Researcher: The target is bacterial dihydropteroate synthase.

Target sequence: MFQLSLPRGRSLDLSNPQIMGIVNTTPDSFSDGGKNYKNDSAVINALSLLDEGATILDIGGESTRPGASDVALQEELDRVIPVIKGIRAHSDCVISIDTSKAEVMKQAILAGADIINDVRALREDGCLTVAAEFPNVPICLMHMQGQPRTMQHDPQYDHLINDIKHFFDERIEACEQAGISRARLIIDPGFGFGKSLQHNFELLGQFNQFADFNMPVLAGLSRKSMFGMLLNRDTNERLPASLAGALLCVQQGAHILRVHDVRETNDVLQVWSAANHGVTK

Starting binder: MSAEERLRRKKEEVINEMRMVAIEMYPIQIPQLPSSEKEKLKEEYLELLEEISELEENIDKYSLEEFREYLEELREELREIKEEAARR

Predicted complex (target, then binder):
């Protein structure tokens, strides 16, 4: 049973699995209605995810998909800070900032973010220092082999699960040496980040191996290409596979599910909970 | 600061308030609706925000008084929404 301290005396209870809803901060080009409309529509979308059952909203301004281009610091700030402020103006929900830039972490926390979600596990310059400066902010450390732009070029492991566990051992030690308590950490094995099709399904089948860390574990496999490659499905056709993957991770001890389809995933969690703990309504 | 710059700043402040009021109205109403109507409400508020964005793009076309009247219409609607929510 895990309970994480958050800024302003709040906490996140992970005694049961929780949903982290992915907020799109780069709306479609159909509306070129200006900067304010793009930010406001992201806020509306974020608030709708809370109603659907998300307890955490994940805000990011830089794509971490394979082959994605890097985004300049100021552009990333412009994409995320107004959205965080807009959400905070209307809700005291848990906000996660998805970034690998130290300055974005700092400004997002000051704007109202509660959790650092870093696909590079605080390896970029200044990130350990910033994370240490804000002691009531949990950090999610994600495993990724390589870089987002090139990571899917022939990824190699000696032993997938053991190599991922060794990575977490090293990153947890780095956090502790920087003065970051282990009690603040969440681990994310990183589906689709530097992993082949076979690696991703091995990871899914062995997800329970990460319980050995005695830390909250995040599962993020929503709509990912592993399902498209297995099933020959486009991204918008991957909902049934995403729900199956989410359920498999919950059954193996996932504490946080990072998803696009919040309502449908919440339905899965309610059914799982009723089957395992009895009906509570 | 010129009189024109001061007027434009006042208009911008009113438009920002329109946006905040519009966003506030949305989440109050969502829990009261069946699932089939929640998507319609979301679309309606995205359209309202787009309409406010068009006012911003045409800021010189309307008077400050016209912007204040529209804001008051939004505030009255917010008041009605809050009163209805409180009765439940």
């Amino acid at each position: 049973m895990f309970q994480l301290s958050l800024p302003r005396g709040r906490s996140l209870d992970l005694s049961n699995p929780q949903i982290m809803g992915i907020v799109n901060t780069t709306p479609d080009s159909f509306s070129d209605g200006g900067k304010n409309y793009k930010n406001d529509s992201a806020v509306i979308n974020a608030l709708s995810l809370l109603d659907e059952g998300a307890t955490i909203l994940d805000i990011g301004g830089e794509s971490t998909r394979p082959g994605a281009s890097d985004v300049a610091l100021q552009e990333e700030l412009d994409r995320v800070i107004p959205v965080i402020k807009g959400i905070r103006a209307h809700s005291d929900c848990v906000i996660s900032i998805d970034t690998s830039k130290a300055e974005v972490m700092k400004q997002a926390i000051l704007a109202g973010a509660d959790i650092i979600n870093d696909v590079r596990a605080l390896r970029e310059d200044g990130c350990l220092t910033v994370a240490a400066e804000f002691p009531n902010v949990p950090i999610c450390l994600m495993h990724m082999q390589g870089q987002p732009r090139t990571m899917q070029h022939d990824p190699q492991y000696d032993h997938l699960i053991n190599d991922i566990k060794h990575f977490f051992d090293e990153r947890i030690e780095a956090c502790e040496q920087a003065g970051i308590s282990r009690a603040r950490l969440i681990i994310d094995p990183g589906f689709g980040f530097g992993k082949s099709l076979q690696h991703n399904f091995e990871l899914l089948g062995q997800f329970n191996q990460f319980a050995d860390f005695n830390m909250p574990v995040l599962a993020g496999l929503s709509r990912k290409s592993m399902f498209g490659m297995l099933l020959n499905r486009d991204t918008n056709e991957r909902l049934p596979a995403s729900l199956a993957g989410a359920l498999l991770c919950v059954q193996q001890g996932a504490h946080i599910l990072r998803v696009h389809d919040v309502r449908e995933t919440n339905d899965v969690l309610q059914v799982w909970s009723a089957a395992n703990h009895g009906v509570t309504k | 600061m010129s009189a024109e710059e001061r007027l434009r700043r006042k208009k911008e402040e009113v438009i920002n308030e329109m946006r905040m009021v519009a966003i506030e109205m949305y989440p109050i109403q969502i829990p009261q609706l069946p699932s089939s109507e929640k998507e319609k409400l979301k679309e309606e508020y995205l359209e309202l925000l787009e309409e406010i964005s068009e006012l911003e793009e045409n800021i010189d076309k309307y008077s400050l008084e016209e912007f204040r009247e529209y804001l008051e219409e939004l505030r009255e609607e917010l008041r009605e929404i809050k009163e209805e929510a409180a009765r439940r």

Modeller: None of these binders has been made or assayed, so all structures and outcomes are predictions.

Researcher: What does I23F/L49M/A85V do to the binder?

Modeller: It is predicted to be very damaging. Binder I23 on helix 1 and L49 on helix 2 normally meet around target D40 and I44, while A85 on helix 3 makes no lasting contact. The mutant has no reliable placement, perhaps because the new shapes fit that patch poorly.

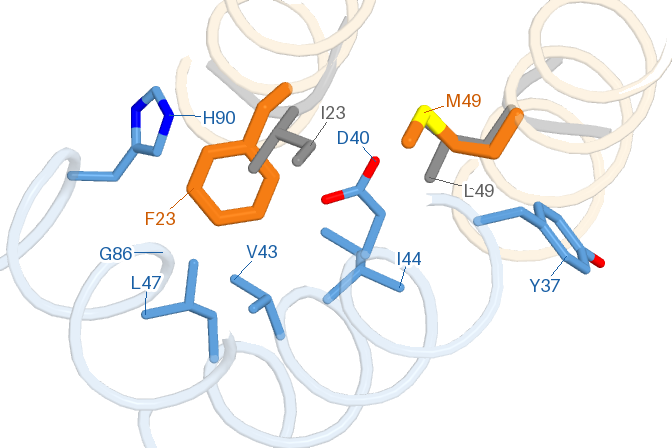
I23F/L49M near target Y37, D40, I44 and H90, with old side chains gray, new ones orange and target residues blue. Here and below, any dashes link polar atoms that lie close in one sampled model; the text counts only contacts that most of the models share.

Researcher: And N16R/K42F/L46E?

Modeller: The predicted effect is strongly negative, with no convincing complex. Binder N16 only grazes the target, but K42 hydrogen-bonds to target N45, and L46 rests on target S41 and I44. Phenylalanine cannot make that bond, and glutamate probably suits the nonpolar contact badly.

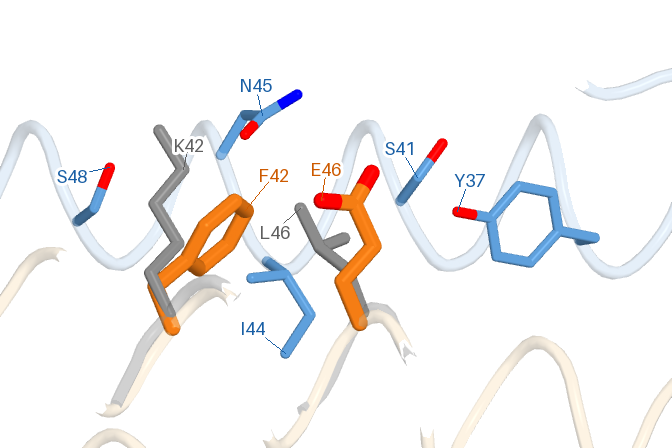
K42F/L46E overlaid on the parent's pose, beside target S41, I44 and N45.

Researcher: What about E24K/P27K, in helix 1?

Modeller: This is predicted to be advantageous and becomes the parent sequence. Where proline touched only target L47, K27 also reaches target H90 and S91. Position 24 still just brushes that histidine. Binder M20 gains packing on target A89 and H90, and K42 on target I44, though Y26 leaves target S48. Lysine's reach may help, as may removing a helical proline, but neither change is isolated.

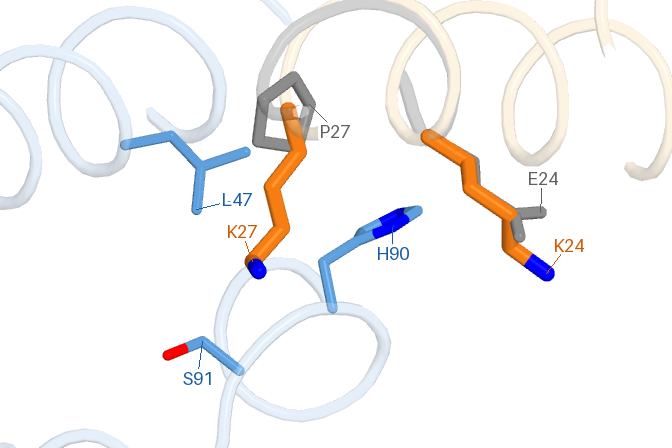
E24K/P27K with target L47, H90 and S91.

Researcher: How does K42R/E50D, in helix 2, compare with that parent?

Modeller: Its predicted effect is sharply negative. R42 keeps the hydrogen bond to target N45 but loses lysine's packing there and on target I44. The shorter D50 gives up target Y37, and binder I23 slips off target D40. Preserving charge apparently does not preserve fit.

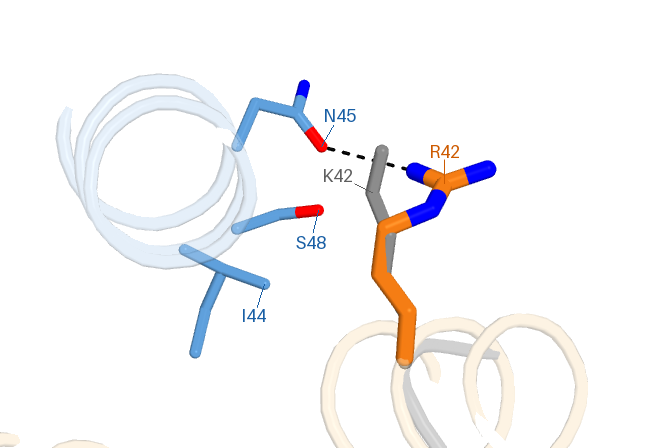
K42R beside target I44, N45 and S48.

Researcher: What happens with R19F/K38I/S53R?

Modeller: That is predicted to be highly damaging, and no dependable pose emerges. The changes remove the salt bridges from binder R19 to target D40 and from K38 to target D51, plus the serine that hydrogen-bonds to the target's G33 backbone. Leaving those acids facing nonpolar groups is a plausible cost.

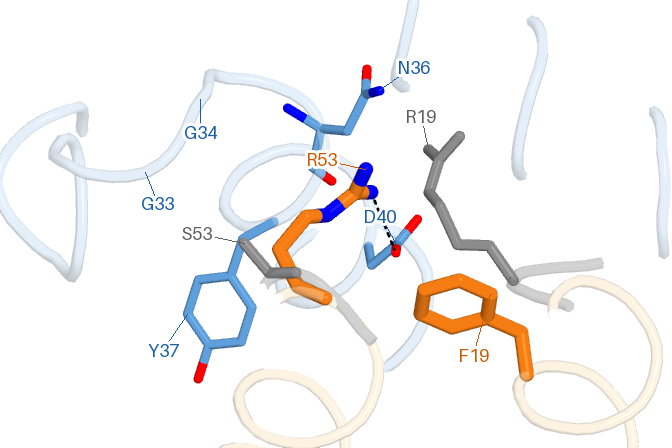
R19F/S53R near target G33, N36 and D40.

Researcher: And K27P/L49F/E50R?

Modeller: The predicted effect is negative. Restoring proline loses that position's contacts with target H90 and S91, and binder M20 leaves target A89 and H90. F49 keeps leucine's partners, and R50 adds a hydrogen bond to target Y37. This and other gains seem not to offset the losses.

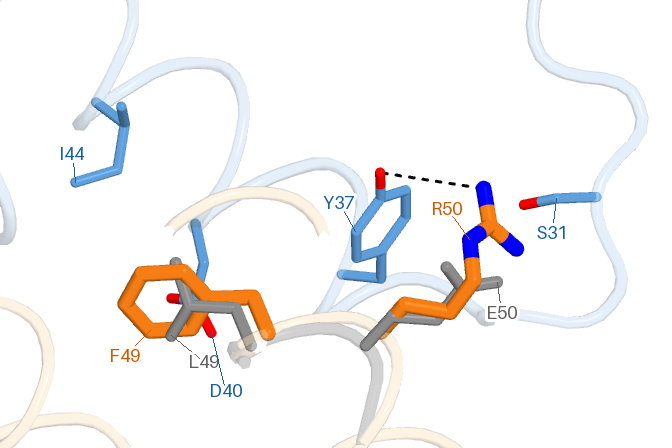
L49F/E50R with target Y37, D40 and I44.

Researcher: How does M20S/I23E fare?

Modeller: It is predicted to be severely damaging, leaving the binder's placement uncertain. In the parent, these helix 1 residues together cover target D40, V43, I44, A89 and H90. Serine offers little packing surface, and glutamate would probably bring negative charge close to target D40.

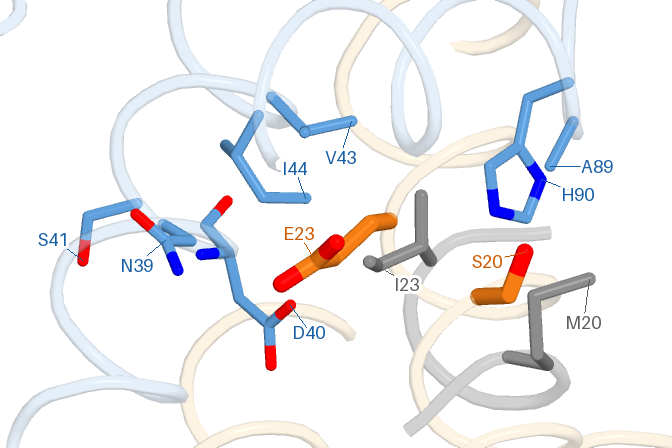
M20S/I23E superimposed on the parent's pose, near target D40, I44, A89 and H90.

Researcher: What about I23F/S35M/E56Q?

Modeller: Here the predicted effect is strongly negative. F23 retains isoleucine's partners, and M35 on helix 2 settles against target R263, which serine only skimmed. However, Q56 loses the hydrogen bond to target N36, and binder R19, M20 and K27 each lose some packing. The bulky ring may displace its helix 1 neighbours.

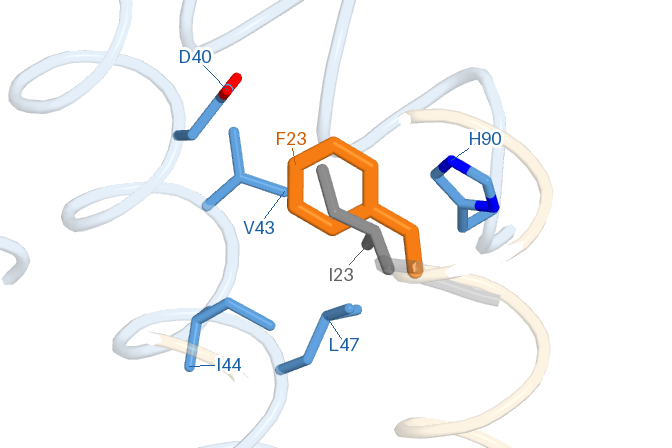
I23F among target D40, V43, I44 and H90.

Researcher: And K27Y/E56Y?

Modeller: The pair is predicted to be very damaging. Y27 keeps target L47 and H90 but misses S91, while Y56 trades the hydrogen bond to target N36 for a glancing touch. Binder Y26 also leaves target L47. A rigid ring at 27 may follow this surface less well than lysine.

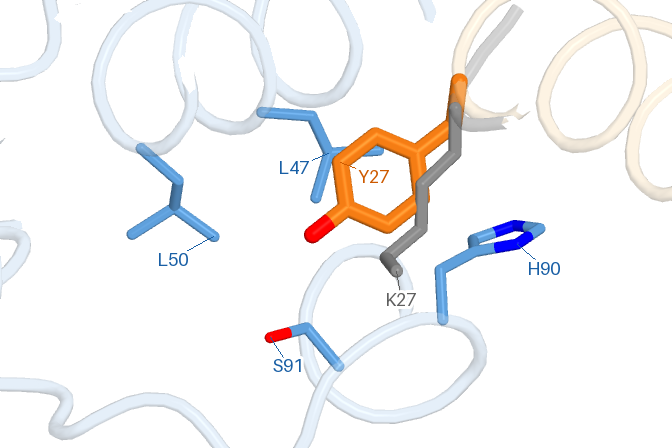
K27Y beside target L47, H90 and S91.

Researcher: What does K27P/L49F/A85V give?

Modeller: A large negative predicted effect. P27 loses target H90 and S91 and scarcely reaches L47. F49 keeps leucine's contacts, and position 85 stays off the interface. Binder I23 loses target D40 and Y26 loses target L47, suggesting that helix 1 sits less snugly.

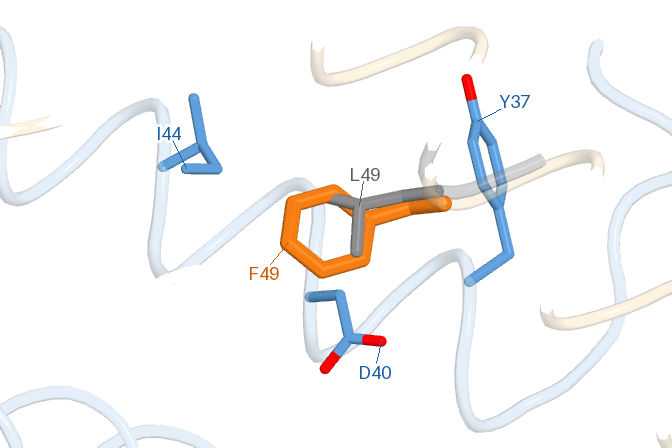
L49F against target Y37, D40 and I44.

Researcher: How about K24S/K27M/L49K?

Modeller: This mutant is predicted to be highly damaging and finds no trustworthy pose. Binder K24 was marginal, but K27 lay along target L47, H90 and S91, and L49 against target Y37, D40 and I44. Burying a charge at 49 could be costly, even with an aspartate nearby.

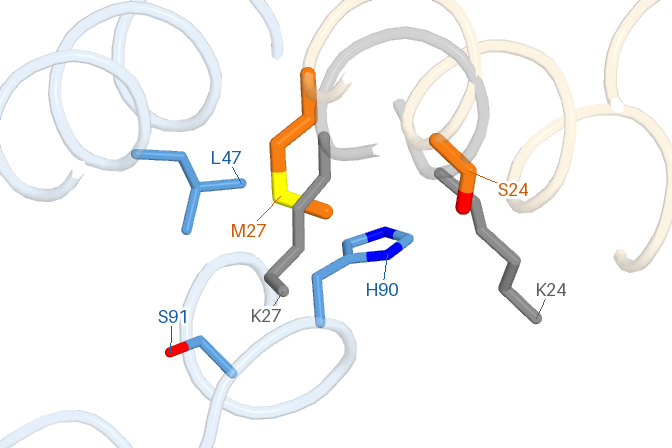
K24S/K27M near target L47, H90 and S91.

Researcher: And M20A/K27F/L49R?

Modeller: The predicted effect is again strongly negative, without a credible complex. Alanine would shorten the reach toward target A89 and H90, phenylalanine replaces the flexible lysine by target S91, and arginine puts charge into leucine's packing site. Any of these could contribute.

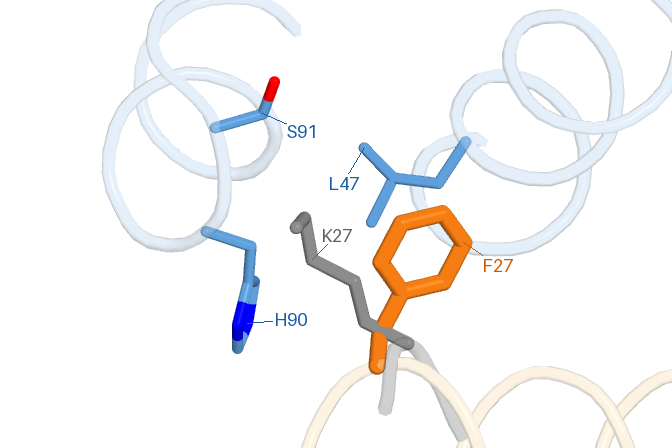
K27F with target L47, H90 and S91.

Researcher: What follows from I23V/Y26A/E57D?

Modeller: It is predicted to be severely damaging. V23 loses target D40 and V43, and A26 loses target L47, although both still touch target I44. D57 on helix 2 drops a faint contact with the target loop around G33. The smaller helix 1 side chains probably leave the interface underfilled.

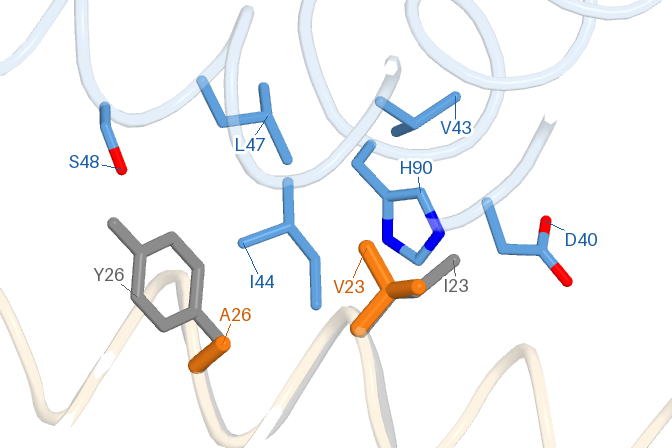
I23V/Y26A facing target D40, V43, I44 and L47.

Researcher: And I23Y/E57V?

Modeller: Its predicted effect is heavily negative, and the binder cannot be placed with confidence. E57 only skimmed the target loop, so I suspect tyrosine more: it may be too large for isoleucine's place among target D40, V43, I44 and H90.

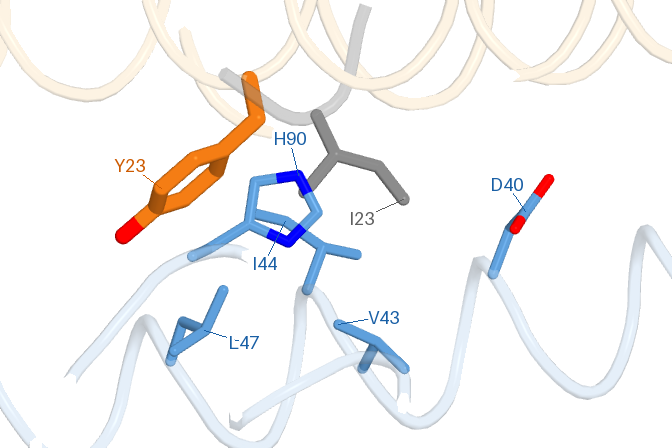
I23Y amid target D40, V43, I44 and H90.

Researcher: What about M20F/I30R/E56N?

Modeller: This is predicted to be advantageous and is carried forward as the parent sequence. On helix 1, I30 simply leaned on target D51, whereas R30 forms salt bridges with target D51 and E52 and packs against S48. F20 keeps methionine's contacts with target A89 and H90. Binder Y26 exchanges packing on target L47 for a hydrogen bond to target S48, and P31 now meets target D51. N56 loses the hydrogen bond to target N36, so that bond appears dispensable. Charge pairing is an attractive explanation, though the changes come together.

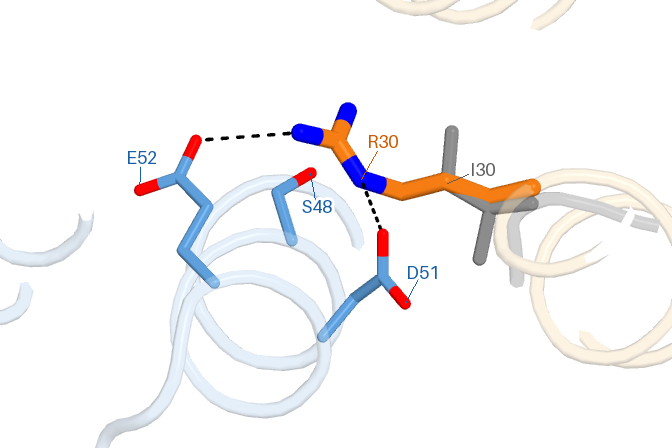
I30R beside target S48, D51 and E52.

Researcher: How does F20Q/P31N/K42L fare against that parent?

Modeller: The predicted effect is strongly negative, with no reliable arrangement. Polar amides replace the ring against target A89 and H90 and the proline against target D51, while leucine cannot supply lysine's hydrogen bond to target N45. Their separate costs are unclear.

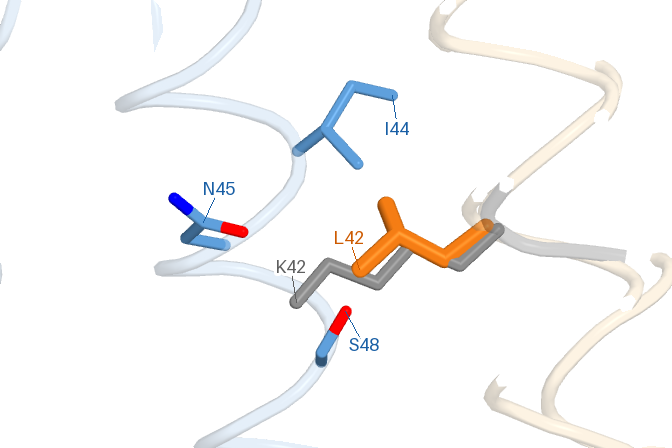
K42L laid onto the parent's pose, near target I44, N45 and S48.

Researcher: Which design is best overall?

Modeller: The one carrying M20F/E24K/P27K/I30R/E56N. Relative to the start, its predicted effect is strongly positive, and its interface is modelled with confidence.

Final binder: MSAEERLRRKKEEVINEMRFVAIKMYKIQRPQLPSSEKEKLKEEYLELLEEISELNENIDKYSLEEFREYLEELREELREIKEEAARR

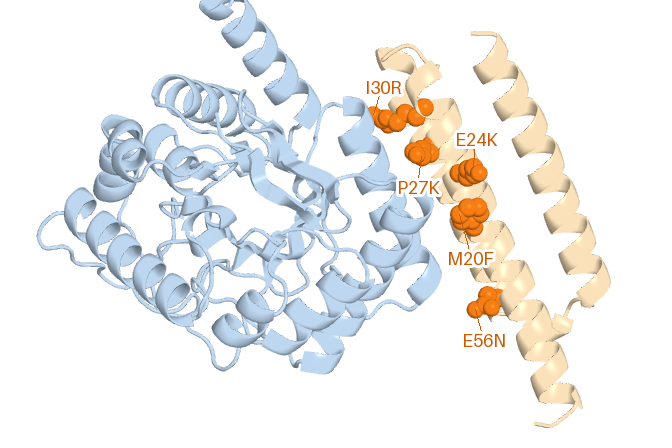
The whole final complex, with the target pale blue, the binder pale orange and side chains that differ from the start as orange spheres.

Researcher: So what does this target want from a binder?

Modeller: The predictions favor close nonpolar packing around target I44, bordered by polar and charged partners. Every mutant combines changes, so preferences at single positions are inferences.

At the centre, they favor binder I23, Y26, L46 and L49, with the tyrosine also hydrogen-bonding to target S48. Toward target A89 and H90, they favor a large hydrophobic residue at 20, methionine or phenylalanine, and lysine at 27, which in the final model hydrogen-bonds to the target's H90 backbone. The target's acids call for positive partners: binder R19 for D40, binder K38 for D51, and binder R30 for D51 and E52. Binder K42 both packs on target I44 and hydrogen-bonds to target N45.

The predictions disfavor aromatic, smaller or acidic residues at 23, charge or altered shape at 49, small or polar residues at 20, trimming Y26, and replacing K27 or K42. Acids facing the target's acids also deserve caution: binder E39 remains close to target E52, a possible repulsion that none of these mutants addresses.